Client: The target is Carrier domain-containing protein, with this sequence: MSLSKDKMRADIAEALEIAPEEITDEANLFDLGLDSMRLMSLVMTWQDEGEEGDLSEIWEHQTFGAWWGVVAAQRAGA

The starting antibody Fv, numbered sequentially along each chain, is: VH: QITLKESGPTLVKPTQTLTLTCTFSGFSLSTSSLGISWIRQPPGKALEWLALIWYLGVQLNNPSLKSRLTVTKDTSKNQVVLTMTNMDPVDTATYYCARLGENLEFDYWGQGTLVTVSS VL: DIQMTQSPSSLSTSVGDRVTITCRASQGISNHLAWYQQKPGKAPKLLIYEASTLQSGVASRFSGSGSGTDFTFTISSLQPEDVATYFCQQDFMFPLTFGQGTKLEIK

Co-folded model of the target and the binder:
């Protein structure tokens, strides 16, 4: 199944052990407790669950909204 | 036993493309949460991380060199290949490939190969 | 990018002495720090990861501590085979970055 914005927020919230409501579009994910290991694990999980896009640009960004922007831009016919 | 070994040219002229191969054994990129990274060390200077490739194809390049670097893998041969374009004398360094462990530590390193960029 | 600054840049001391090397990150990196040993002409060897976890097969005289921005690497009793350059590496955020190294010599 393709990754939705709500699923992305929920997966990040679970990895960081915080409430999804804390993850606004402007939220800096590293300020909320993200690190490189969790970032790589999240990307791997999404690719393993069938996200076909190239997510290689995601780590150039630190906010949730920008991360979703990378995913949305990678979709076929987007 | 886990081993990694770098191979490729030791002398490259300015503007040429460098291609280095990392051949590894004792682990697989297809069945574990591991990666291969390229790291270089100019003589007498600090190590610089260049790029990585992770077991499901996740790739990252150092942003300072992003347009010059390509990393590819051949899991059937246990090889990872680094391509670096437009070489310059400042790129003279020992180039290492290293295994990226589950905690993003570099737990096994190849012996390194010195690449000299000179006219 | 996160800059890693080590001090001192070099150190000369005697066998049996306690050695302390510090590493400072330009921003908080929690415990995402590793320490490496590099002998002349050799590849680096991982000693410590996650700031304080000793790699399997590494002698117990090596230890690490710290979190946030300030980290310490210690050799409790220097041995002749410990002559090397030591450096830290952060893995909190890409690009992965290394300290410039501390050269350790015996008087």
């Amino acid at each position: 199944m393709s990754l939705s914005k709500d699923k992305m927020r929920a997966d990040i919230a679970e990895a960081l052990e915080i409430a999804p409501e804390e993850i606004t579009d402007e939220a800096n994910l590293f300020d909320l407790g993200l690190d490189s290991m969790r970032l790589m694990s999240l990307v791997m999980t999404w690719q393993d669950e069938g996200e076909e896009g190239d997510l290689s640009e995601i780590w150039e960004h630190q906010t949730f909204g920008a991360w979703w922007g990378v995913v949305a831009a990678q979709r076929a016919g987007a | 036993q886990i081993t990694l070994k770098e191979s490729g040219p030791t002398l490259v002229k300015p503007t040429q493309t460098l291609t280095l191969t990392c051949t590894f054994s004792g682990f697989s990129l297809s069945t574990s949460s591991l990666g291969i990274s390229w790291i270089r060390q100019p003589p007498g200077k600090a190590l610089e991380w260049l790029a990585l490739i992770w077991y499901l194809g996740v790739q990252l390049n150092n942003p300072s060199l992003k347009s010059r670097l390509t990393v590819t893998k051949d899991t059937s041969k246990n090889q990872v290949v680094l391509t670096m374009t437009n070489m310059d004398p400042v790129d003279t360094a020992t180039y290492y490939c290293a295994r990226l462990g589950e905690n993003l530590e570099f737990d096994y390193w190849g012996q390194g190969t010195l690449v000299t960029v000179s006219s | 990018d996160i800059q890693m600054t080590q001090s001192p840049s070099s150190l000369s001391t005697s066998v049996g002495d306690r050695v302390t090397i510090t590493c400072r990150a330009s921003q908080g990196i929690s415990n995402h720090l590793a320490w490496y040993q590099q002998k002349p002409g050799k590849a680096p060897k991982l000693l410590i990861y996650e700031a304080s976890t000793l790699q399997s097969g590494v002698a117990s005289r090596f230890s690490g501590s710290g979190s946030g921005t300030d980290f310490t690497f210690t050799i409790s009793s220097l041995q002749p085979e410990d002559v090397a350059t030591y450096f830290c590496q952060q893995d909190f955020m890409f690009p992965l970055t290394f300290g410039q190294g501390t050269k350790l010599e015996i008087k």

Consultant: The structures and the direction of every binding change are computed predictions, unconfirmed by measurement.

Client: What does heavy-chain W54->N do?

Consultant: It is predicted to be harmful, so the starting design remains the reference. This CDR-H2 tryptophan lies against M40, S41 and M44 on a target helix. The asparagine variant has no reliable modelled pose, but a small polar group is probably a poor substitute for a broad ring covering methionines.

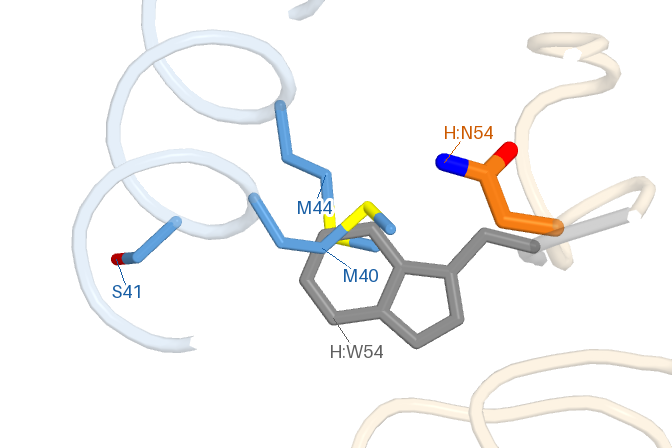
Heavy-chain W54->N beside target M40, S41 and M44, with the old side chain gray, the new one orange and target residues blue. In every panel, a dashed line is a polar contact in that particular model; only those that persist from model to model count as bonds in the text.

Client: And light-chain F94->Y, in CDR-L3?

Consultant: It scores below the reference. Phenylalanine nestles against target S36, M40 and W59, with a backbone hydrogen bond to S36. Tyrosine's placement is uncertain, though its added hydroxyl may be hard to accommodate in this largely nonpolar spot.

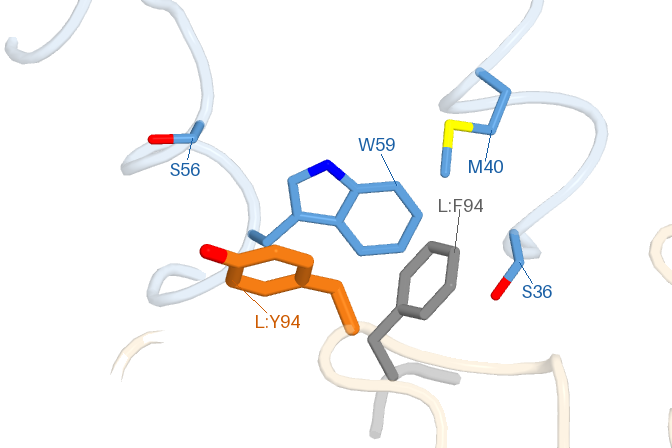
Light-chain F94->Y with target S36, M40, S56 and W59.

Client: How does light-chain D91->G fare?

Consultant: This replacement is also predicted to be harmful. The CDR-L3 aspartate has a backbone hydrogen bond with target S36, and the variant cannot be placed with confidence. Glycine's flexibility might loosen the loop that supports this bond.

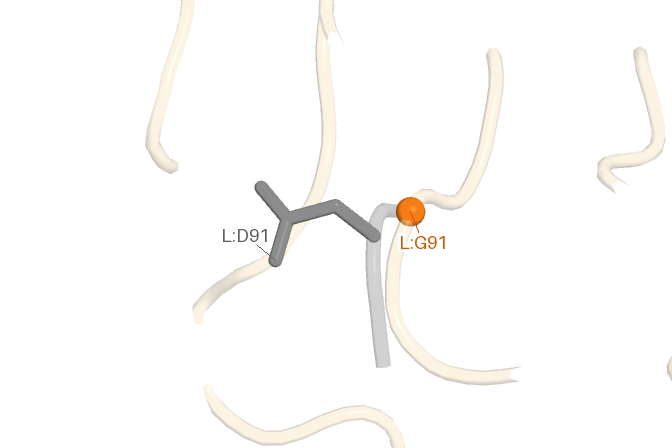
Light-chain D91->G, with no target residue close enough to draw.

Client: What about light-chain F94->R?

Consultant: It scores below the reference, so phenylalanine stays. No dependable pose shows what becomes of the contacts with target S36, M40 and W59. A plausible cost is exchanging a hydrophobic ring for a charged group that prefers water.

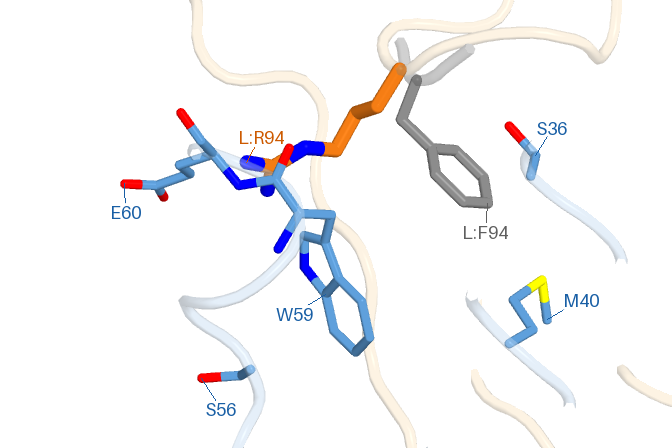
Light-chain F94->R laid onto the reference pose, with target S36, M40, S56, W59 and E60.

Client: What happens with heavy-chain L60->G?

Consultant: It is predicted to be harmless, but brings no gain and is not kept. The CDR-H2 leucine rests on target W59, whereas glycine only grazes target S56 and W59. That suggests leucine's packing contributes little overall here.

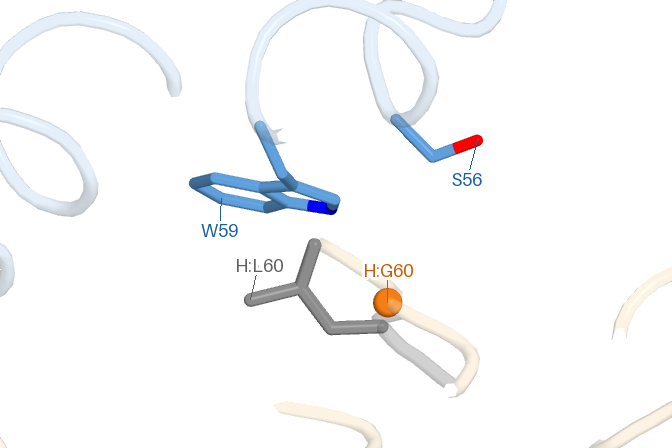
Heavy-chain L60->G with target S56 and W59.

Client: And light-chain L96->F?

Consultant: That is predicted to be helpful, and the variant becomes the reference. The CDR-L3 leucine has no steady target contact, while phenylalanine just brushes target S36. Heavy-chain L60 gains contact with target M40, but light-chain F92, M93 and F94 each lose a backbone hydrogen bond to target S36. These mixed changes do not clearly explain the gain; the larger ring may help support the neighbouring loops.

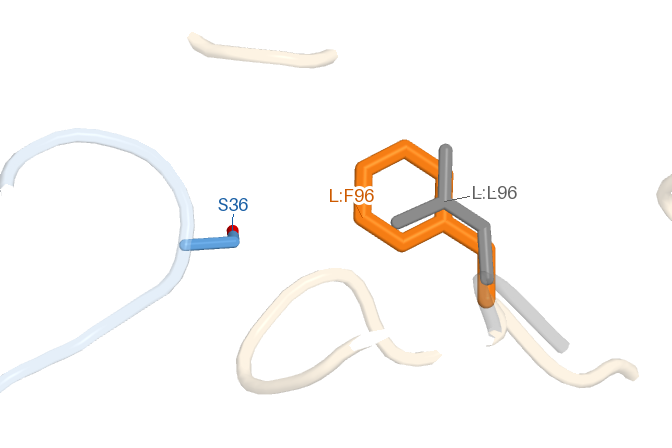
Light-chain L96->F with target S36.

Client: How does heavy-chain L56->K compare?

Consultant: It scores far above the reference and is carried forward with light-chain F96. Both side chains at this CDR-H2 position lie against target M44, so that contact alone does not explain the jump. Lysine plausibly preserves the packing with its hydrocarbon stem while bringing a positive charge near target D48.

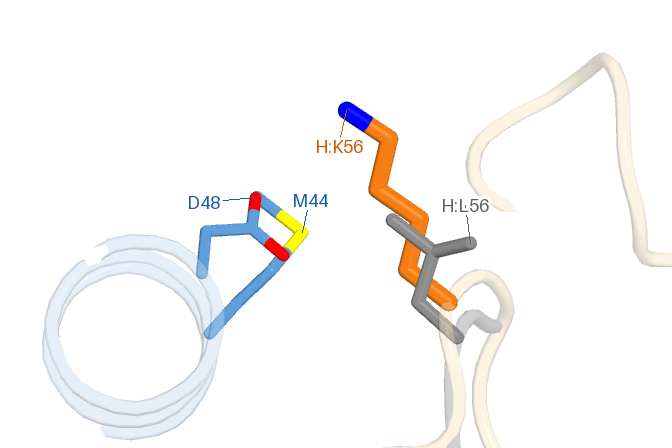
Heavy-chain L56->K with target M44 and D48.

Client: What does heavy-chain L60->F do on that background?

Consultant: It scores about level, leaving the reference unchanged. The ring keeps leucine's contacts with target M40 and W59 and reaches target L39, while heavy-chain L52 meets target M40. However, light-chain H32 loses its packing against target D35, as does light-chain F92 against target F30. The gains and losses may cancel.

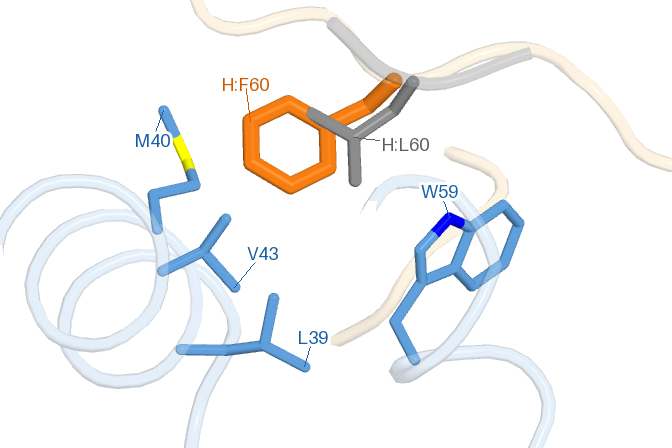
Heavy-chain L60->F with target L39, M40, V43 and W59.

Client: And light-chain F94->V?

Consultant: It is predicted to be harmful. Valine still touches target W59 but gives up phenylalanine's contacts with target S36 and M40. Taken with the tyrosine and arginine variants, this suggests the position needs both reach and a wholly nonpolar side chain.

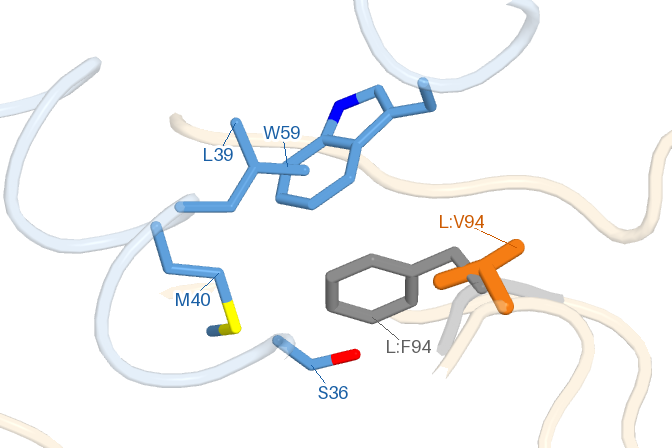
Light-chain F94->V with target S36, L39, M40 and W59.

Client: What about its neighbour, light-chain M93->Q?

Consultant: That scores below the reference. Glutamine keeps methionine's contact with target F30, but packing is lost between heavy-chain W54 and target S41, light-chain H32 and target D35, and light-chain F92 and target F30. Heavy-chain L60 gains target L39 and S56, and heavy-chain N61 forms a backbone hydrogen bond with that serine. The polar amide may shift the fit unfavorably despite these additions.

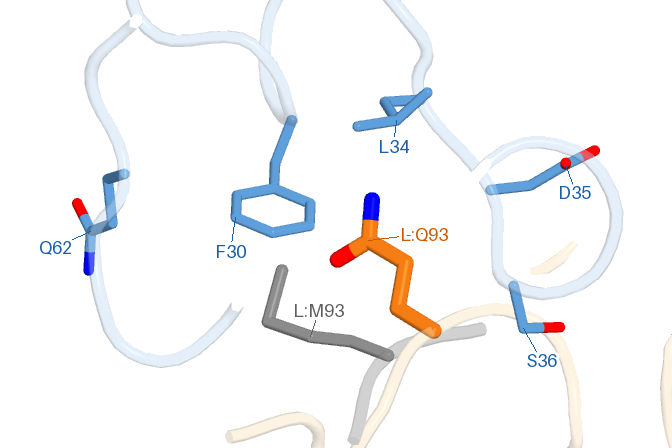
Light-chain M93->Q with target F30, L34, D35, S36 and Q62.

Client: How does heavy-chain L60->V fare?

Consultant: It is predicted to be helpful and joins the reference. Valine retains leucine's contact with target W59 and lets go of target M40, which heavy-chain L52 now touches. Heavy-chain V58 also settles against target W59, and heavy-chain Q59 makes a backbone hydrogen bond to it. Since glycine and phenylalanine change little, a compact, branched side chain may be what helps the surrounding loop sit well.

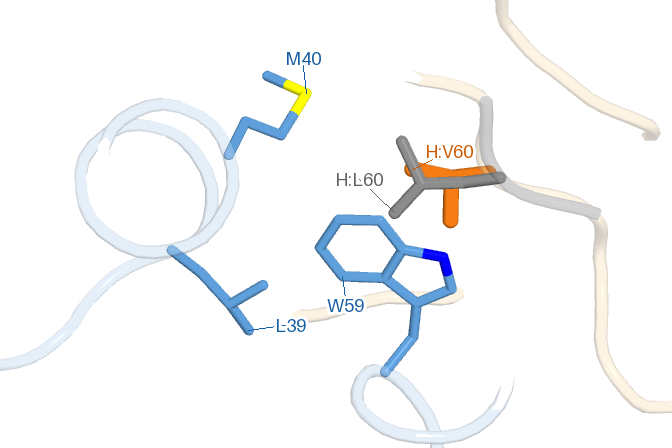
Heavy-chain L60->V with target L39, M40 and W59.

Client: And heavy-chain E102->D, in CDR-H3?

Consultant: It is predicted to be harmless, with no advantage, and is not retained. Either acidic side chain only skims target M37, so shortening it probably matters little. A salt bridge appears between heavy-chain K66 and target E57 without evident benefit.

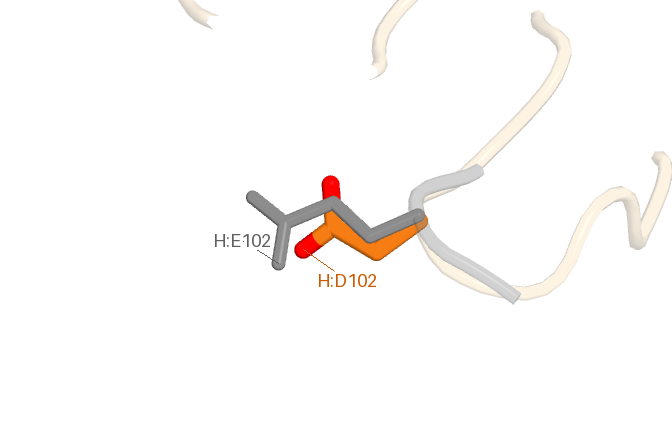
Heavy-chain E102->D, with no target residue close enough to draw.

Client: What does light-chain F92->Y do?

Consultant: It scores about the same as the reference, which keeps phenylalanine. Both rings lie against target F30 and D35, and the backbone-to-backbone hydrogen bond with target S36 persists. Heavy-chain K66 again pairs with target E57. This CDR-L3 site apparently accepts a hydroxyl more readily than light-chain position 94.

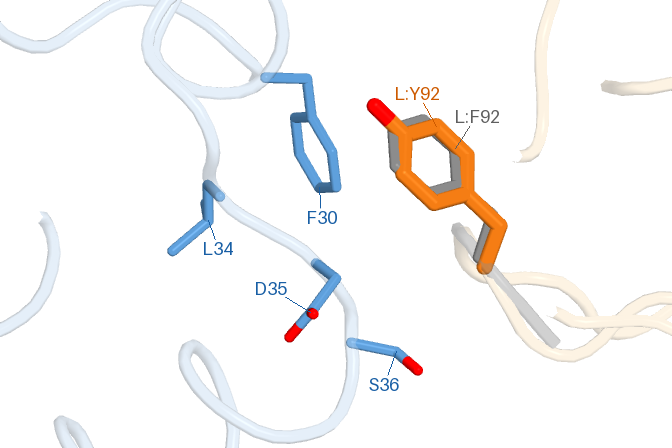
Light-chain F92->Y with target F30, L34, D35 and S36.

Client: What happens with heavy-chain V58->W?

Consultant: The variant scores below the reference. This CDR-H2 valine sits against target M40, M44 and W59. Tryptophan keeps M40 but trades the others for target L39, V43, L55 and S56, hydrogen bonding to the L55 backbone. Heavy-chain P63 gains target W59, and light-chain F92 regains a hydrogen bond to target S36. Meanwhile, heavy-chain L52, W54 and Q59 lose their respective links to target M40, S41 and W59. The bulky ring probably displaces a loop that already fits.

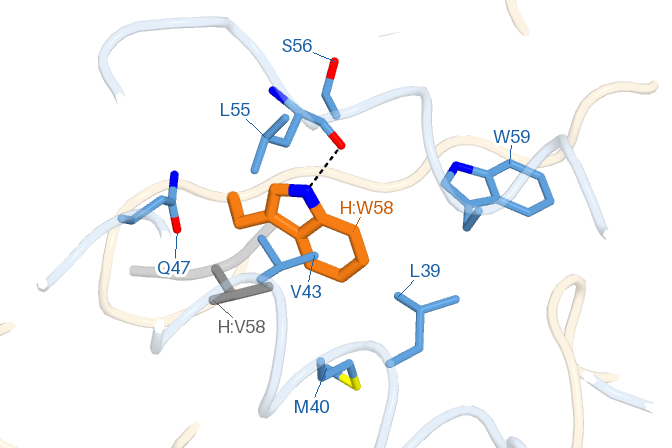
Heavy-chain V58->W with target L39, M40, V43, Q47, L55, S56 and W59.

Client: And heavy-chain K56->N?

Consultant: It scores far below the reference, where lysine both touches target M44 and forms a salt bridge with target D48. Asparagine keeps the M44 contact without the bridge, and heavy-chain W54 comes away from that methionine. With leucine and asparagine both faring much worse than lysine, a long, positively charged side chain looks important.

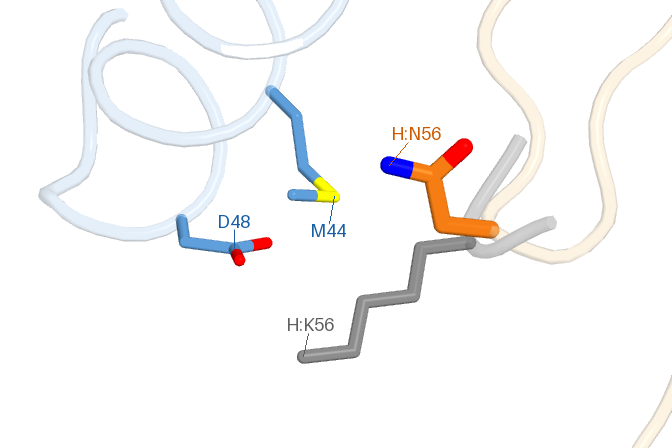
Heavy-chain K56->N with target M44 and D48.

Client: How about light-chain M93->H?

Consultant: This replacement is predicted to be harmful. Methionine here touches target F30 and Q62. Histidine keeps F30, loses Q62 and hydrogen bonds to the backbone of target L34. Heavy-chain V58 and Q59 lose their links to target W59, while heavy-chain P63 moves from target E60 to W59. As with glutamine, a more polar residue seems to disturb a fit that flexible, nonpolar methionine supports.

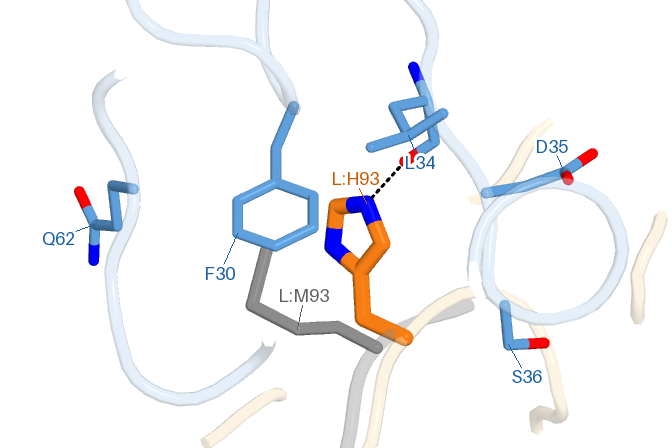
Light-chain M93->H with target F30, L34, D35, S36 and Q62.

Client: What does heavy-chain W54->R do?

Consultant: It scores below the reference, so tryptophan stays. Where the ring covers target M40, S41 and M44, arginine hardly reaches M40, and heavy-chain Y55 also loses target M44. Together with the asparagine result, this points to a need for a broad hydrophobic face.

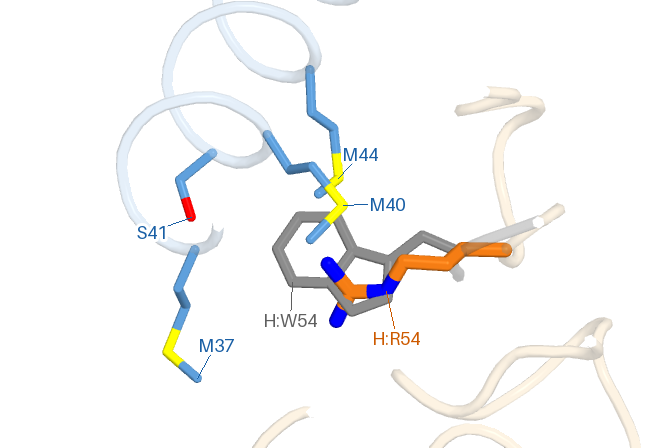
Heavy-chain W54->R with target M37, M40, S41 and M44.

Client: Which design comes out best overall?

Consultant: The one combining heavy-chain L56->K/L60->V with light-chain L96->F. It scores far above the starting design, and its interface is predicted with confidence.

Its sequence is: VH: QITLKESGPTLVKPTQTLTLTCTFSGFSLSTSSLGISWIRQPPGKALEWLALIWYKGVQVNNPSLKSRLTVTKDTSKNQVVLTMTNMDPVDTATYYCARLGENLEFDYWGQGTLVTVSS VL: DIQMTQSPSSLSTSVGDRVTITCRASQGISNHLAWYQQKPGKAPKLLIYEASTLQSGVASRFSGSGSGTDFTFTISSLQPEDVATYFCQQDFMFPFTFGQGTKLEIK

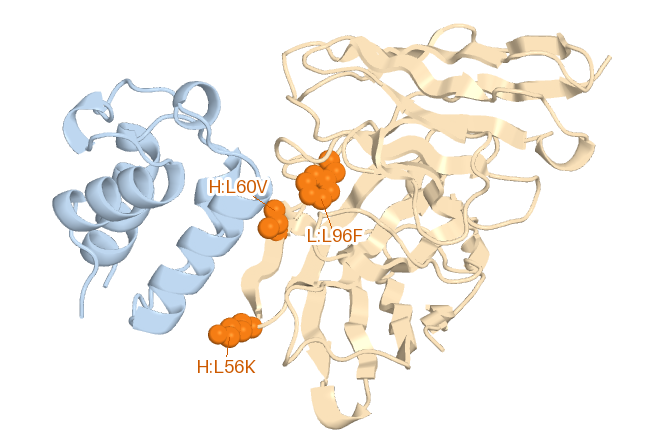
The final complex, with the target pale blue, the binder pale orange, and heavy-chain L56->K/L60->V and light-chain L96->F as orange spheres.

Client: So what does this target want from a binder?

Consultant: The predictions favor hydrophobic cover over target M40, M44 and W59, with a positive charge reaching target D48. In the heavy chain, that means a broad aromatic W54, compact V58 and V60, and especially K56, where replacements have the largest effects. In the light chain, they favor phenylalanine at 94 and 96, methionine at 93, either phenylalanine or tyrosine at 92, and aspartate over glycine at 91, together enclosing the region around target F30, D35 and S36.

Other modelled contacts include heavy-chain L104 against target S36, M37 and M40, heavy-chain K66 paired with target E60, and light-chain H32 bonded to target D35, though no variant tests their importance.

The predictions disfavor polar or charged replacements at heavy-chain 54 and light-chain 93 and 94, a shorter side chain at light-chain 94, a bulky ring at heavy-chain 58, and loss of the charge at heavy-chain 56. Extra contacts at one position appear to offer little when they cost contacts elsewhere.